# Fitting a nanobody to LpqH

The surface this nanobody covers on LpqH, a mycobacterial lipoprotein, is a spread of β-strands and their neighbouring loops, rich in small residues such as serine, threonine, alanine and valine. All three of the binder's variable loops (CDR1, CDR2 and CDR3) meet it, as does part of the framework. Every structure and binding outcome here is a computer prediction, not a measurement.

Target sequence: MITTTPASAAPAPPGQSSGTPTETQAVAGGARLTIDGKSEDFKGQLSCTTSAETTNIVISQPTATIAIAMSQDASNVQSVGIGRVDGVSLSFQEHAAGVEAKATKDGNNYEIKGTAIGYDKDNPDKQITESFEIQVTCP

Starting design: EVQLVESGGGQVETGGSLRLSCQASGSTDSIYFEAWFRQRPGKEREFVATIFVKSGITTYGSSVKGRFTISRDNAKSTVYLQMNSLKPEDTAVYYCYAVGKYGDSWGQGTQVTVSS

Modelled complex:
Amino acid sequence: MITTTPASAAPAPPGQSSGTPTETQAVAGGARLTIDGKSEDFKGQLSCTTSAETTNIVISQPTATIAIAMSQDASNVQSVGIGRVDGVSLSFQEHAAGVEAKATKDGNNYEIKGTAIGYDKDNPDKQITESFEIQVTCP
Amino acid sequence: EVQLVESGGGQVETGGSLRLSCQASGSTDSIYFEAWFRQRPGKEREFVATIFVKSGITTYGSSVKGRFTISRDNAKSTVYLQMNSLKPEDTAVYYCYAVGKYGDSWGQGTQVTVSS
Repeated sequence: MITTTPASAAPAPPGQSSGTPTETQAVAGGARLTIDGKSEDFKGQLSCTTSAETTNIVISQPTATIAIAMSQDASNVQSVGIGRVDGVSLSFQEHAAGVEAKATKDGNNYEIKGTAIGYDKDNPDKQITESFEIQVTCP
Repeated sequence: EVQLVESGGGQVETGGSLRLSCQASGSTDSIYFEAWFRQRPGKEREFVATIFVKSGITTYGSSVKGRFTISRDNAKSTVYLQMNSLKPEDTAVYYCYAVGKYGDSWGQGTQVTVSS
């Protein structure tokens, strides 16, 4: 279904891009999430949005979210957030000291991996660094 | 650490409109992603809308797209949910959610009730 409009942010046509998309609709989907070598399926609602400048991927569960921002061509990872129920939330931001992230795009398949920072909930002065990998296929 | 406080909930008739606000405080410049979730009576909490702080890119759940709009005033660290064409099935507790450098945070929720 094609949605368009000058009156509000234009919806995307089928596929990844349109004239001026700045908003999308989430669909059922998921990612394979690996933290320090331990993998799980992170299933929920998936949205992939590519604009002229960025690609943004969101996977949402009832109480947790993976949110990824990168350059349009995936050459530069801008931010990664990994929220988890009853666990340490992890984040990566471009230019943060001591962490790196890289993305690979192959068609609609994305792999984002690197290191991210978390904080112990009982000792917020203690910084934790974990490796992560997120594999997701955009519709 | 970030604290989130929702406001703007209340009772409204079917077809009406309501605007929710979520005020962030604390380390607010660390936030890069915010969202609204809701929990309808007897249901699991579900995704409603998201916004990336830097790019402004938004995403909506299928049941609210076209009716709800998420936006953010970056200077005030405040995110909004404009809800139009409300239906009884939109009745829920609405929760603000933020992710940033120091992890994620949830608000306490604000009740929205849509009467027939």

Numbering runs sequentially along each chain, not by an antibody scheme. Residues belong to the binder unless marked as the target's.

## 1. G100A

Q: What happens when G100A adds a methyl group to CDR3?

A: The mutation is predicted to be severely damaging, so the starting design stays. The Gly100 backbone hydrogen-bonds to target Ser91, whereas the alanine variant cannot be placed reliably on the target. The loop may need a backbone shape that only glycine adopts easily.

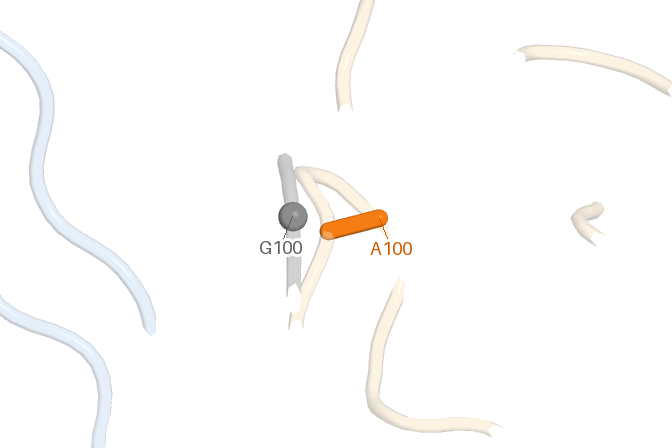
G100A laid onto the earlier pose, with the old side chain gray and the new one orange; target residues, blue in close-ups, are too distant to be drawn here. Only one of the repeated predictions is pictured each time, with dashes for its possible hydrogen bonds; a bond that most other predictions lack is treated as absent in the text.

## 2. G56P

Q: How does CDR2 respond when G56P replaces glycine with proline?

A: This is predicted to boost binding, and the variant becomes the best design so far. Gly56 only grazes target Thr22. Pro56 rests against target Pro21 and forms a backbone-to-backbone hydrogen bond with target Thr22. Proline's ring restricts the backbone, which may hold the loop ready for this pairing.

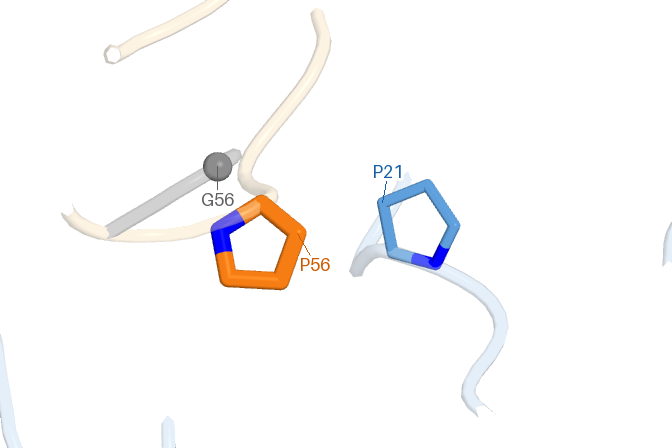
G56P beside target Pro21.

## 3. F52N and Y97F

Q: What follows from pairing F52N in CDR2 with Y97F in CDR3?

A: By the model, the variant is far less likely to bind, and it is dropped. Phe52 covers target Asn56, Val58, Ala67, Ile68 and Ala69, while Tyr97 lies against target Thr65 and hydrogen-bonds to its backbone. No dependable pose emerges after the change. Small, polar asparagine may suit that largely nonpolar patch poorly, but the missing tyrosine hydroxyl could also matter.

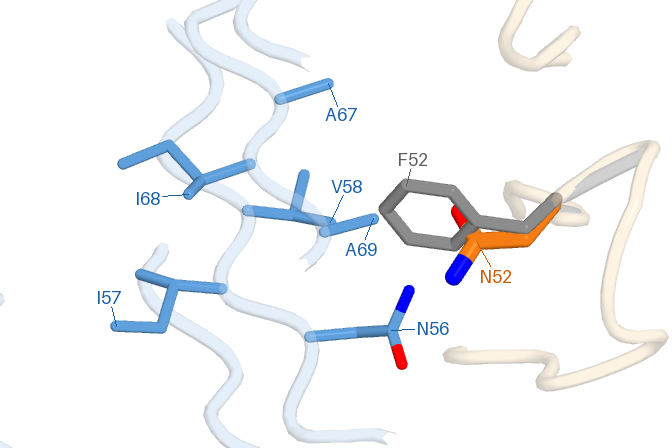
F52N laid onto the earlier pose, near target Asn56, Val58, Ala67 and Ala69.

## 4. F52L and K101Y

Q: What about leucine at position 52, with F52L joined by K101Y in CDR3?

A: The pair is predicted to be tolerated, with no clear gain, and is not kept. Leu52 retains only target Asn56 from phenylalanine's patch. Tyr101 preserves lysine's backbone hydrogen bond to target Ser91 and adds packing against target Ala10, Pro11 and Ile117. A gain at one site may offset a loss at the other.

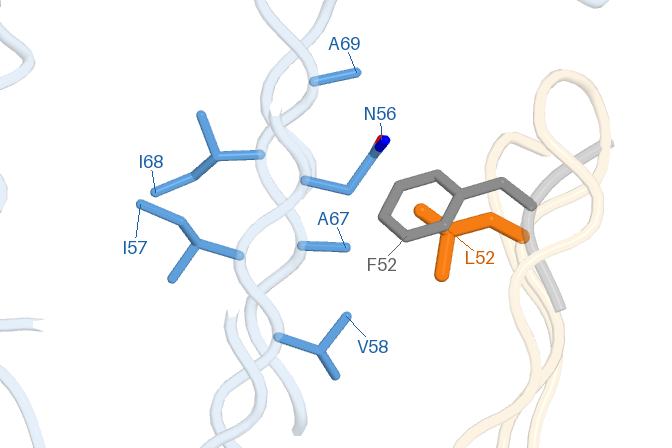
F52L with target Asn56, Val58, Ala67 and Ala69.

## 5. T58R and K101P

Q: How does the design fare with T58R in CDR2 and K101P in CDR3?

A: Together they are predicted to diminish binding, so neither is carried forward. Arg58 keeps threonine's backbone pairing with target Thr22 and Thr24 and reaches target Pro21. Pro101 still bonds to target Ser91. Elsewhere, Tyr32 and Val99 lose their packing against target Gly81, and Asp104 leaves target Gly83. Proline may reshape CDR3, though either mutation could be responsible.

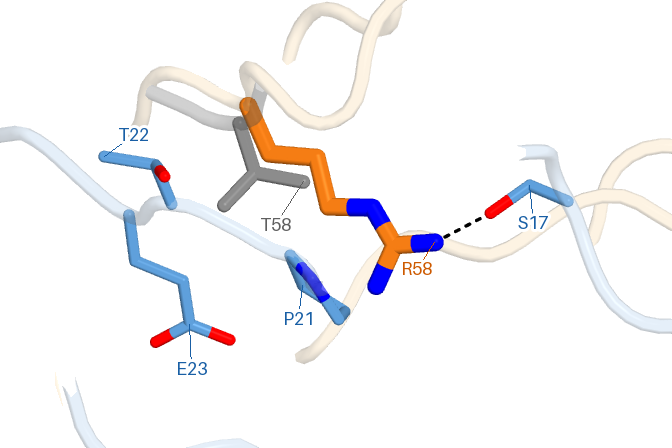
T58R near target Ser17, Pro21, Thr22 and Glu23.

## 6. F52W and K101F

Q: What do the aromatic substitutions F52W and K101F do?

A: They are predicted to be advantageous, and both join Pro56 in the best design so far. Trp52 covers the same target residues as phenylalanine, using a broader ring system. Phe101 trades lysine's backbone bond to target Ser91 for packing against target Gln93, Ala96 and Ile117. Both may bury more nonpolar surface, but this variant cannot divide the credit.

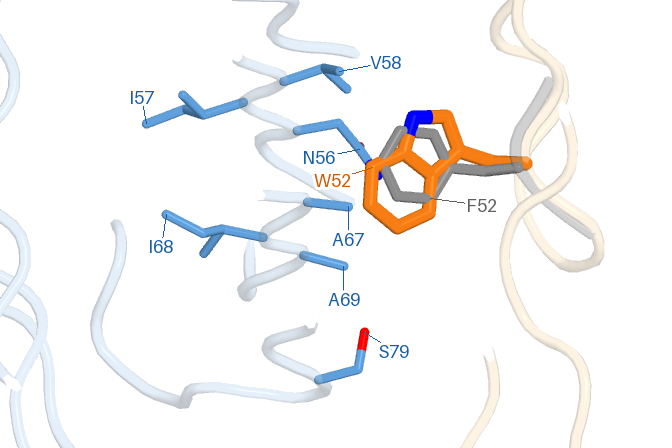
F52W with target Asn56, Val58, Ala67, Ala69 and Ser79.

## 7. Y32R and F101Q

Q: What comes of Y32R in CDR1 together with F101Q?

A: Predicted binding is greatly diminished, and the variant is set aside. Tyr32 sits against target Ser79 and hydrogen-bonds to the target's Ser91 and its backbone at Val80 and Gly81. In a shifted pose, Arg32 lies against target Ser91 and Gln93 instead, and Gln101 keeps only target Ile117 of phenylalanine's partners. Flexible polar chains may be poor substitutes for these rings, although their separate effects are unknown.

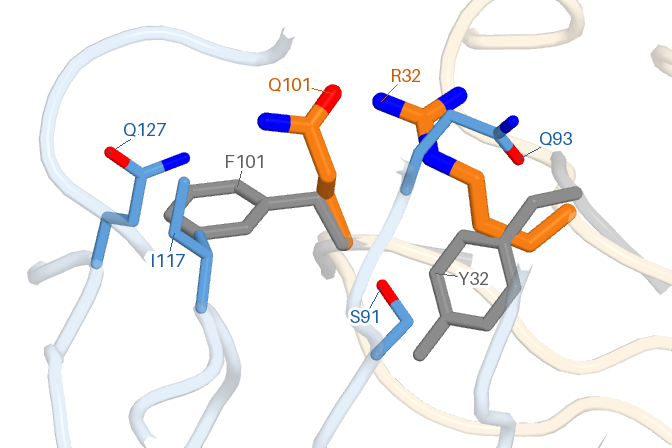
Y32R and F101Q, with the old binder laid onto the new pose, near target Ser91, Gln93, Ile117 and Gln127.

## 8. W52F

Q: What if W52F restores the original residue while Phe101 stays?

A: The model makes this variant less likely to bind, so Trp52 remains. Either ring touches target Asn56, Val58, Ala67, Ile68 and Ala69. With phenylalanine, Tyr32 gains packing against target Val80 and loses its bond to target Ser91. This single mutation shows that tryptophan itself helps the prediction, probably by covering the same patch more fully.

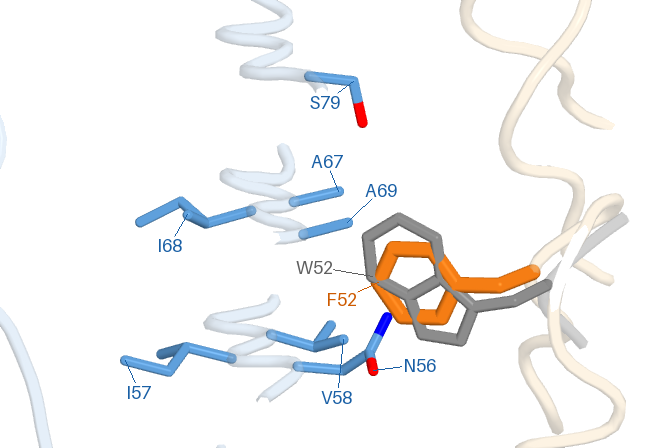
W52F with target Asn56, Val58, Ala67, Ala69 and Ser79.

## 9. P56L and Y97L

Q: How do two leucines, P56L and Y97L, affect the design?

A: The combination is predicted to be highly damaging and is discarded. Pro56 meets target Pro21 and Thr22, and Tyr97 leans on target Thr65, but the variant has no trustworthy pose to compare with these. Losing proline's rigidity, tyrosine's flat ring or both could explain the result.

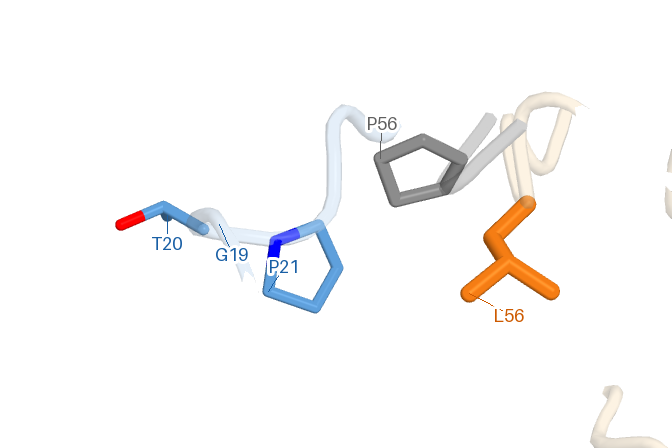
P56L laid onto the earlier pose, near target Gly19, Thr20 and Pro21.

## 10. Y32N and I57V

Q: What happens when Y32N and I57V shorten side chains in CDR1 and CDR2?

A: Predicted binding is about unchanged, and the best design so far stands. Asn32 gives up tyrosine's contacts with target Ser79, Val80, Gly81 and Ser91 for a hydrogen bond to target Gln93. Val57, branched like isoleucine, still touches target Thr49 and Asn56. Position 32 therefore seems not to require a ring, at least alongside Val57.

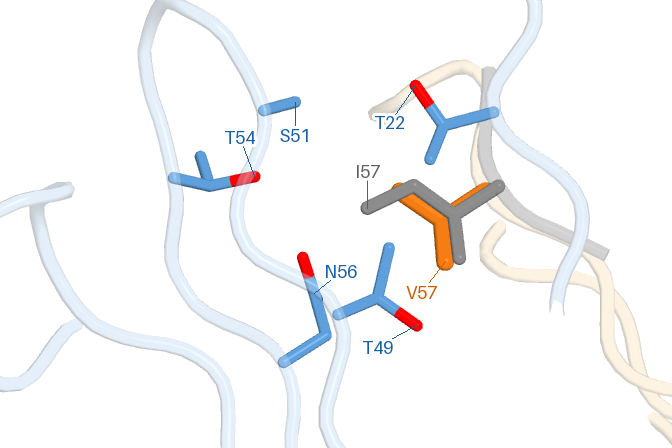
I57V among target Thr22, Thr49, Ser51, Thr54 and Asn56.

## 11. F33L and D104N

Q: What is the effect of F33L in CDR1 with D104N in CDR3?

A: These mutations are predicted to diminish binding sharply, and neither is kept. Phe33 spans target Val58, Thr65 and Ala67, whereas Leu33 only brushes target Val58 and Ala67. Asn104 preserves aspartate's hydrogen bond to target Ser89 and also packs there. The contacts point toward the lost ring, but removing the charge at position 104 may contribute.

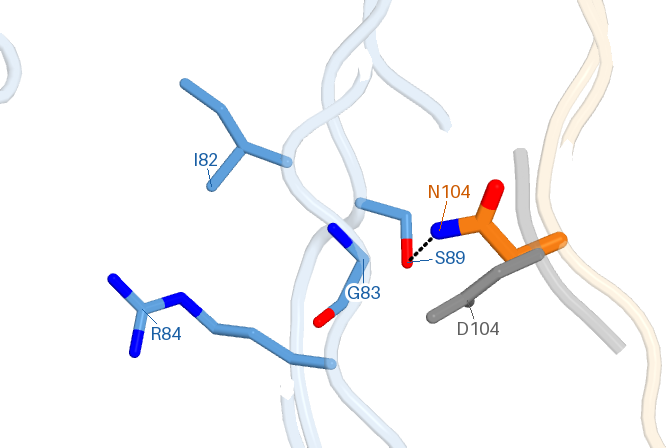
D104N near target Ile82, Gly83, Arg84 and Ser89.

## 12. S55V

Q: How does CDR2 take S55V, a swap from polar to nonpolar?

A: It is predicted to be tolerated without clear benefit, so serine stays. Ser55 hydrogen-bonds to target Thr54, while Val55 makes only glancing contact with target Thr54 and Asn56. Tyr32 also exchanges its hydrogen bonds for bonding to the backbone of target Phe92. The serine's bond appears dispensable, perhaps because water can replace it.

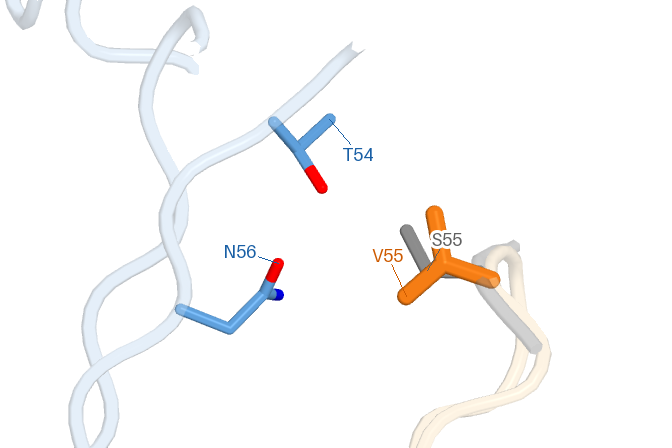
S55V beside target Thr54 and Asn56.

## 13. S30M and D104A

Q: Where do S30M in CDR1 and D104A in CDR3 leave the design?

A: It is much less likely to bind, by the model, and both mutations are dropped. Ser30 scarcely reaches target Gln93, and Asp104 hydrogen-bonds to target Ser89. Alanine's side chain cannot make that bond, which is a plausible cause. However, the variant's position on the target is uncertain, and the bulkier methionine cannot be ruled out.

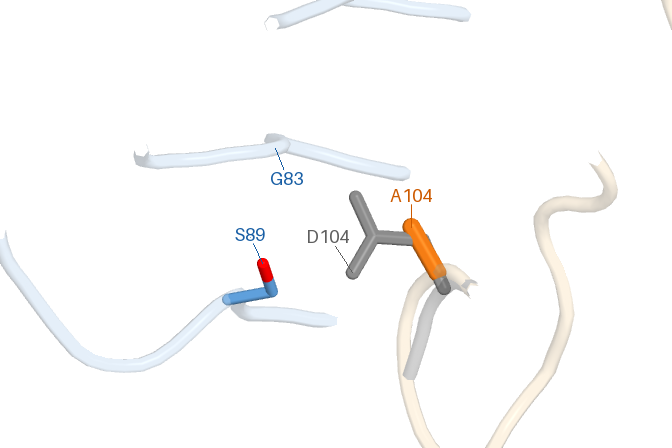
D104A laid onto the earlier pose, near target Gly83 and Ser89.

## 14. Y102R

Q: What happens when Y102R brings a positive charge into CDR3?

A: The mutation is predicted to be strongly damaging, so Tyr102 is retained. Tyrosine rests against target Tyr119. Arginine does too, and even adds a hydrogen bond to it, but the binder shifts, and Tyr32 and Gly100 lose their bonds to target Ser91. Contact between the aromatic rings may help seat the binder in a way that the added bond cannot replace.

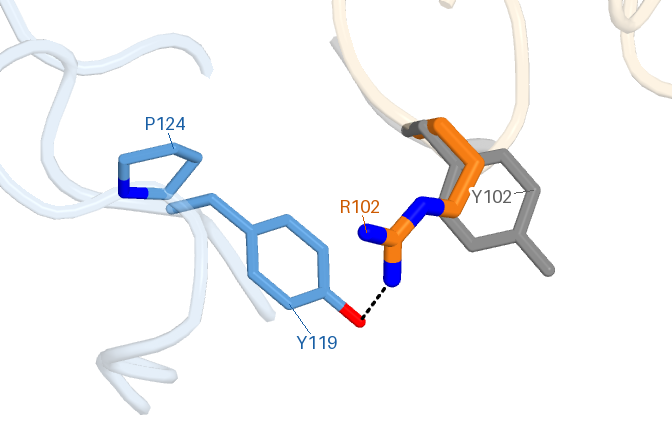
Y102R with target Tyr119 and Pro124.

## 15. P56Y and I57L

Q: How do the neighbouring CDR2 mutations P56Y and I57L fare?

A: Binding is predicted to diminish greatly, and the variant is not adopted. Tyr56 has no stable contact with the target, losing proline's packing against target Pro21 and its backbone bond to target Thr22. Leu57 keeps isoleucine's contacts with target Thr49 and Asn56 and adds target Thr22. Losing proline is the likelier cause, though it is not isolated here.

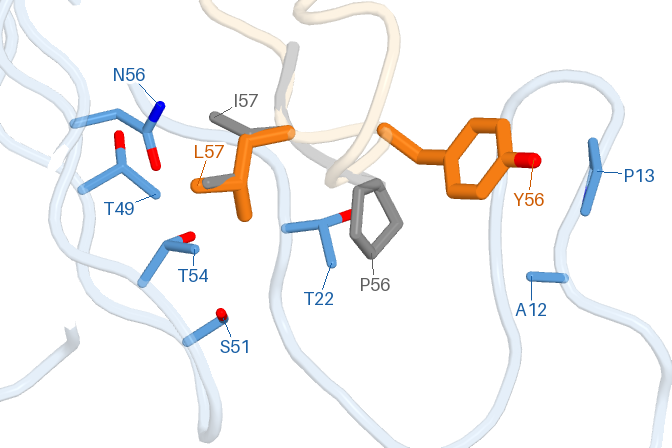
P56Y and I57L with target Ala12, Pro13, Thr22, Thr49 and Asn56.

## 16. Y97L

Q: What does Y97L do by itself?

A: Alone, it is predicted to be severely damaging, and tyrosine stays. Tyr97 lies against target Thr65, whereas leucine leaves the binder without a convincing pose. This mutation could therefore account for variant 9 without any effect from P56L. The ring may support the base of CDR3 as well as touching the target.

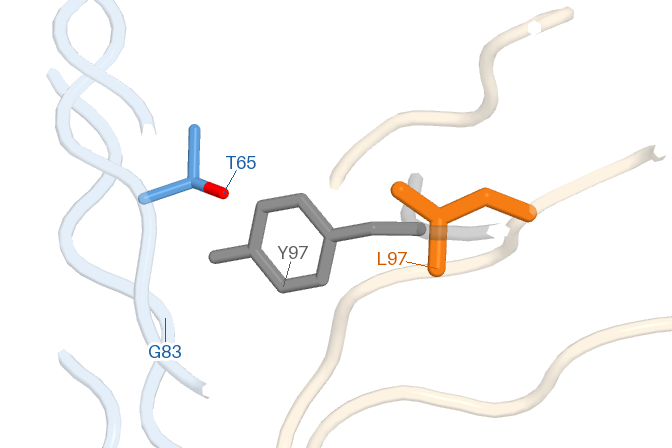
Y97L laid onto the earlier pose, near target Thr65 and Gly83.

## 17. Y32F and T58A

Q: What results when Y32F and T58A each remove a hydroxyl group?

A: The pair is predicted to boost binding and enters the best design so far. Phe32 gives up tyrosine's hydrogen bonds but extends its packing from target Ser79 to target Val80 and Gly81. Ala58 keeps the backbone pairing with target Thr22 and Thr24, and Phe101 gains a backbone bond to target Ser91. The ring may settle more closely without its hydroxyl, though either mutation could supply the gain.

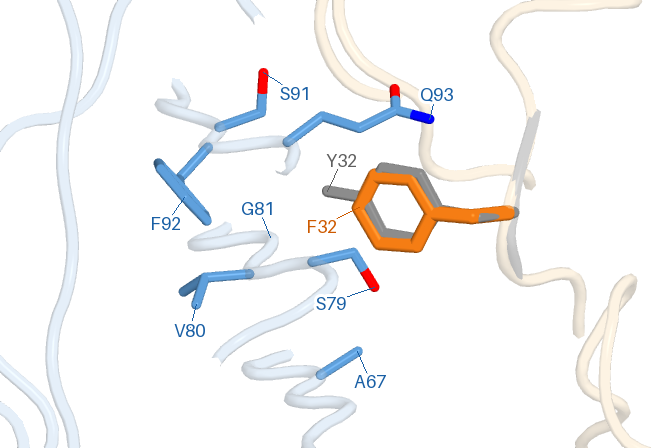
Y32F with target Ser79, Val80, Gly81, Ser91 and Gln93.

## The resulting design and what LpqH favors

Variant 17 is the best design overall. It carries Y32F, F52W, G56P, T58A and K101F, has a confidently modelled interface, and is far more likely to bind than the starting design, by the model.

Final sequence: EVQLVESGGGQVETGGSLRLSCQASGSTDSIFFEAWFRQRPGKEREFVATIWVKSPIATYGSSVKGRFTISRDNAKSTVYLQMNSLKPEDTAVYYCYAVGFYGDSWGQGTQVTVSS

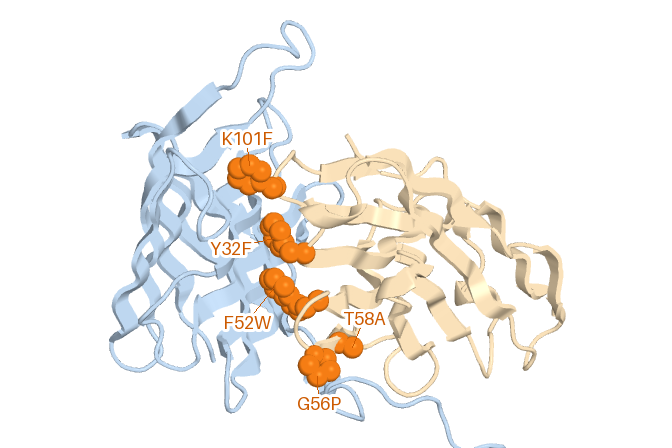
The whole final complex, with the target pale blue, the binder pale orange and the side chains that differ from the start as orange spheres.

The predictions favor aromatic rings laid over the target's small side chains. Tryptophan is preferred to phenylalanine at position 52, over target Val58 and Ala67. Tyrosine is preferred to leucine at 97, against target Thr65, and to arginine at 102, against target Tyr119. Phenylalanine is favored at 32, 33 and 101, although that evidence comes from paired mutations, and position 32 also accepts asparagine in one pairing.

They also favor backbone pairing from CDR2 through Tyr60 with target Thr22, Thr24 and Ala26. Proline at 56 appears to support it, alanine suffices at 58, and positions 55 and 57 can accept valine. Framework contacts, such as Phe37 and Phe47 around target Ser60, are present but untested.

In CDR3, the predictions favor keeping glycine at 100 and, less certainly, aspartate at 104. The changes they most clearly advise against are alanine at 100 and the replacement of the rings at 97 and 102 with leucine and arginine, respectively.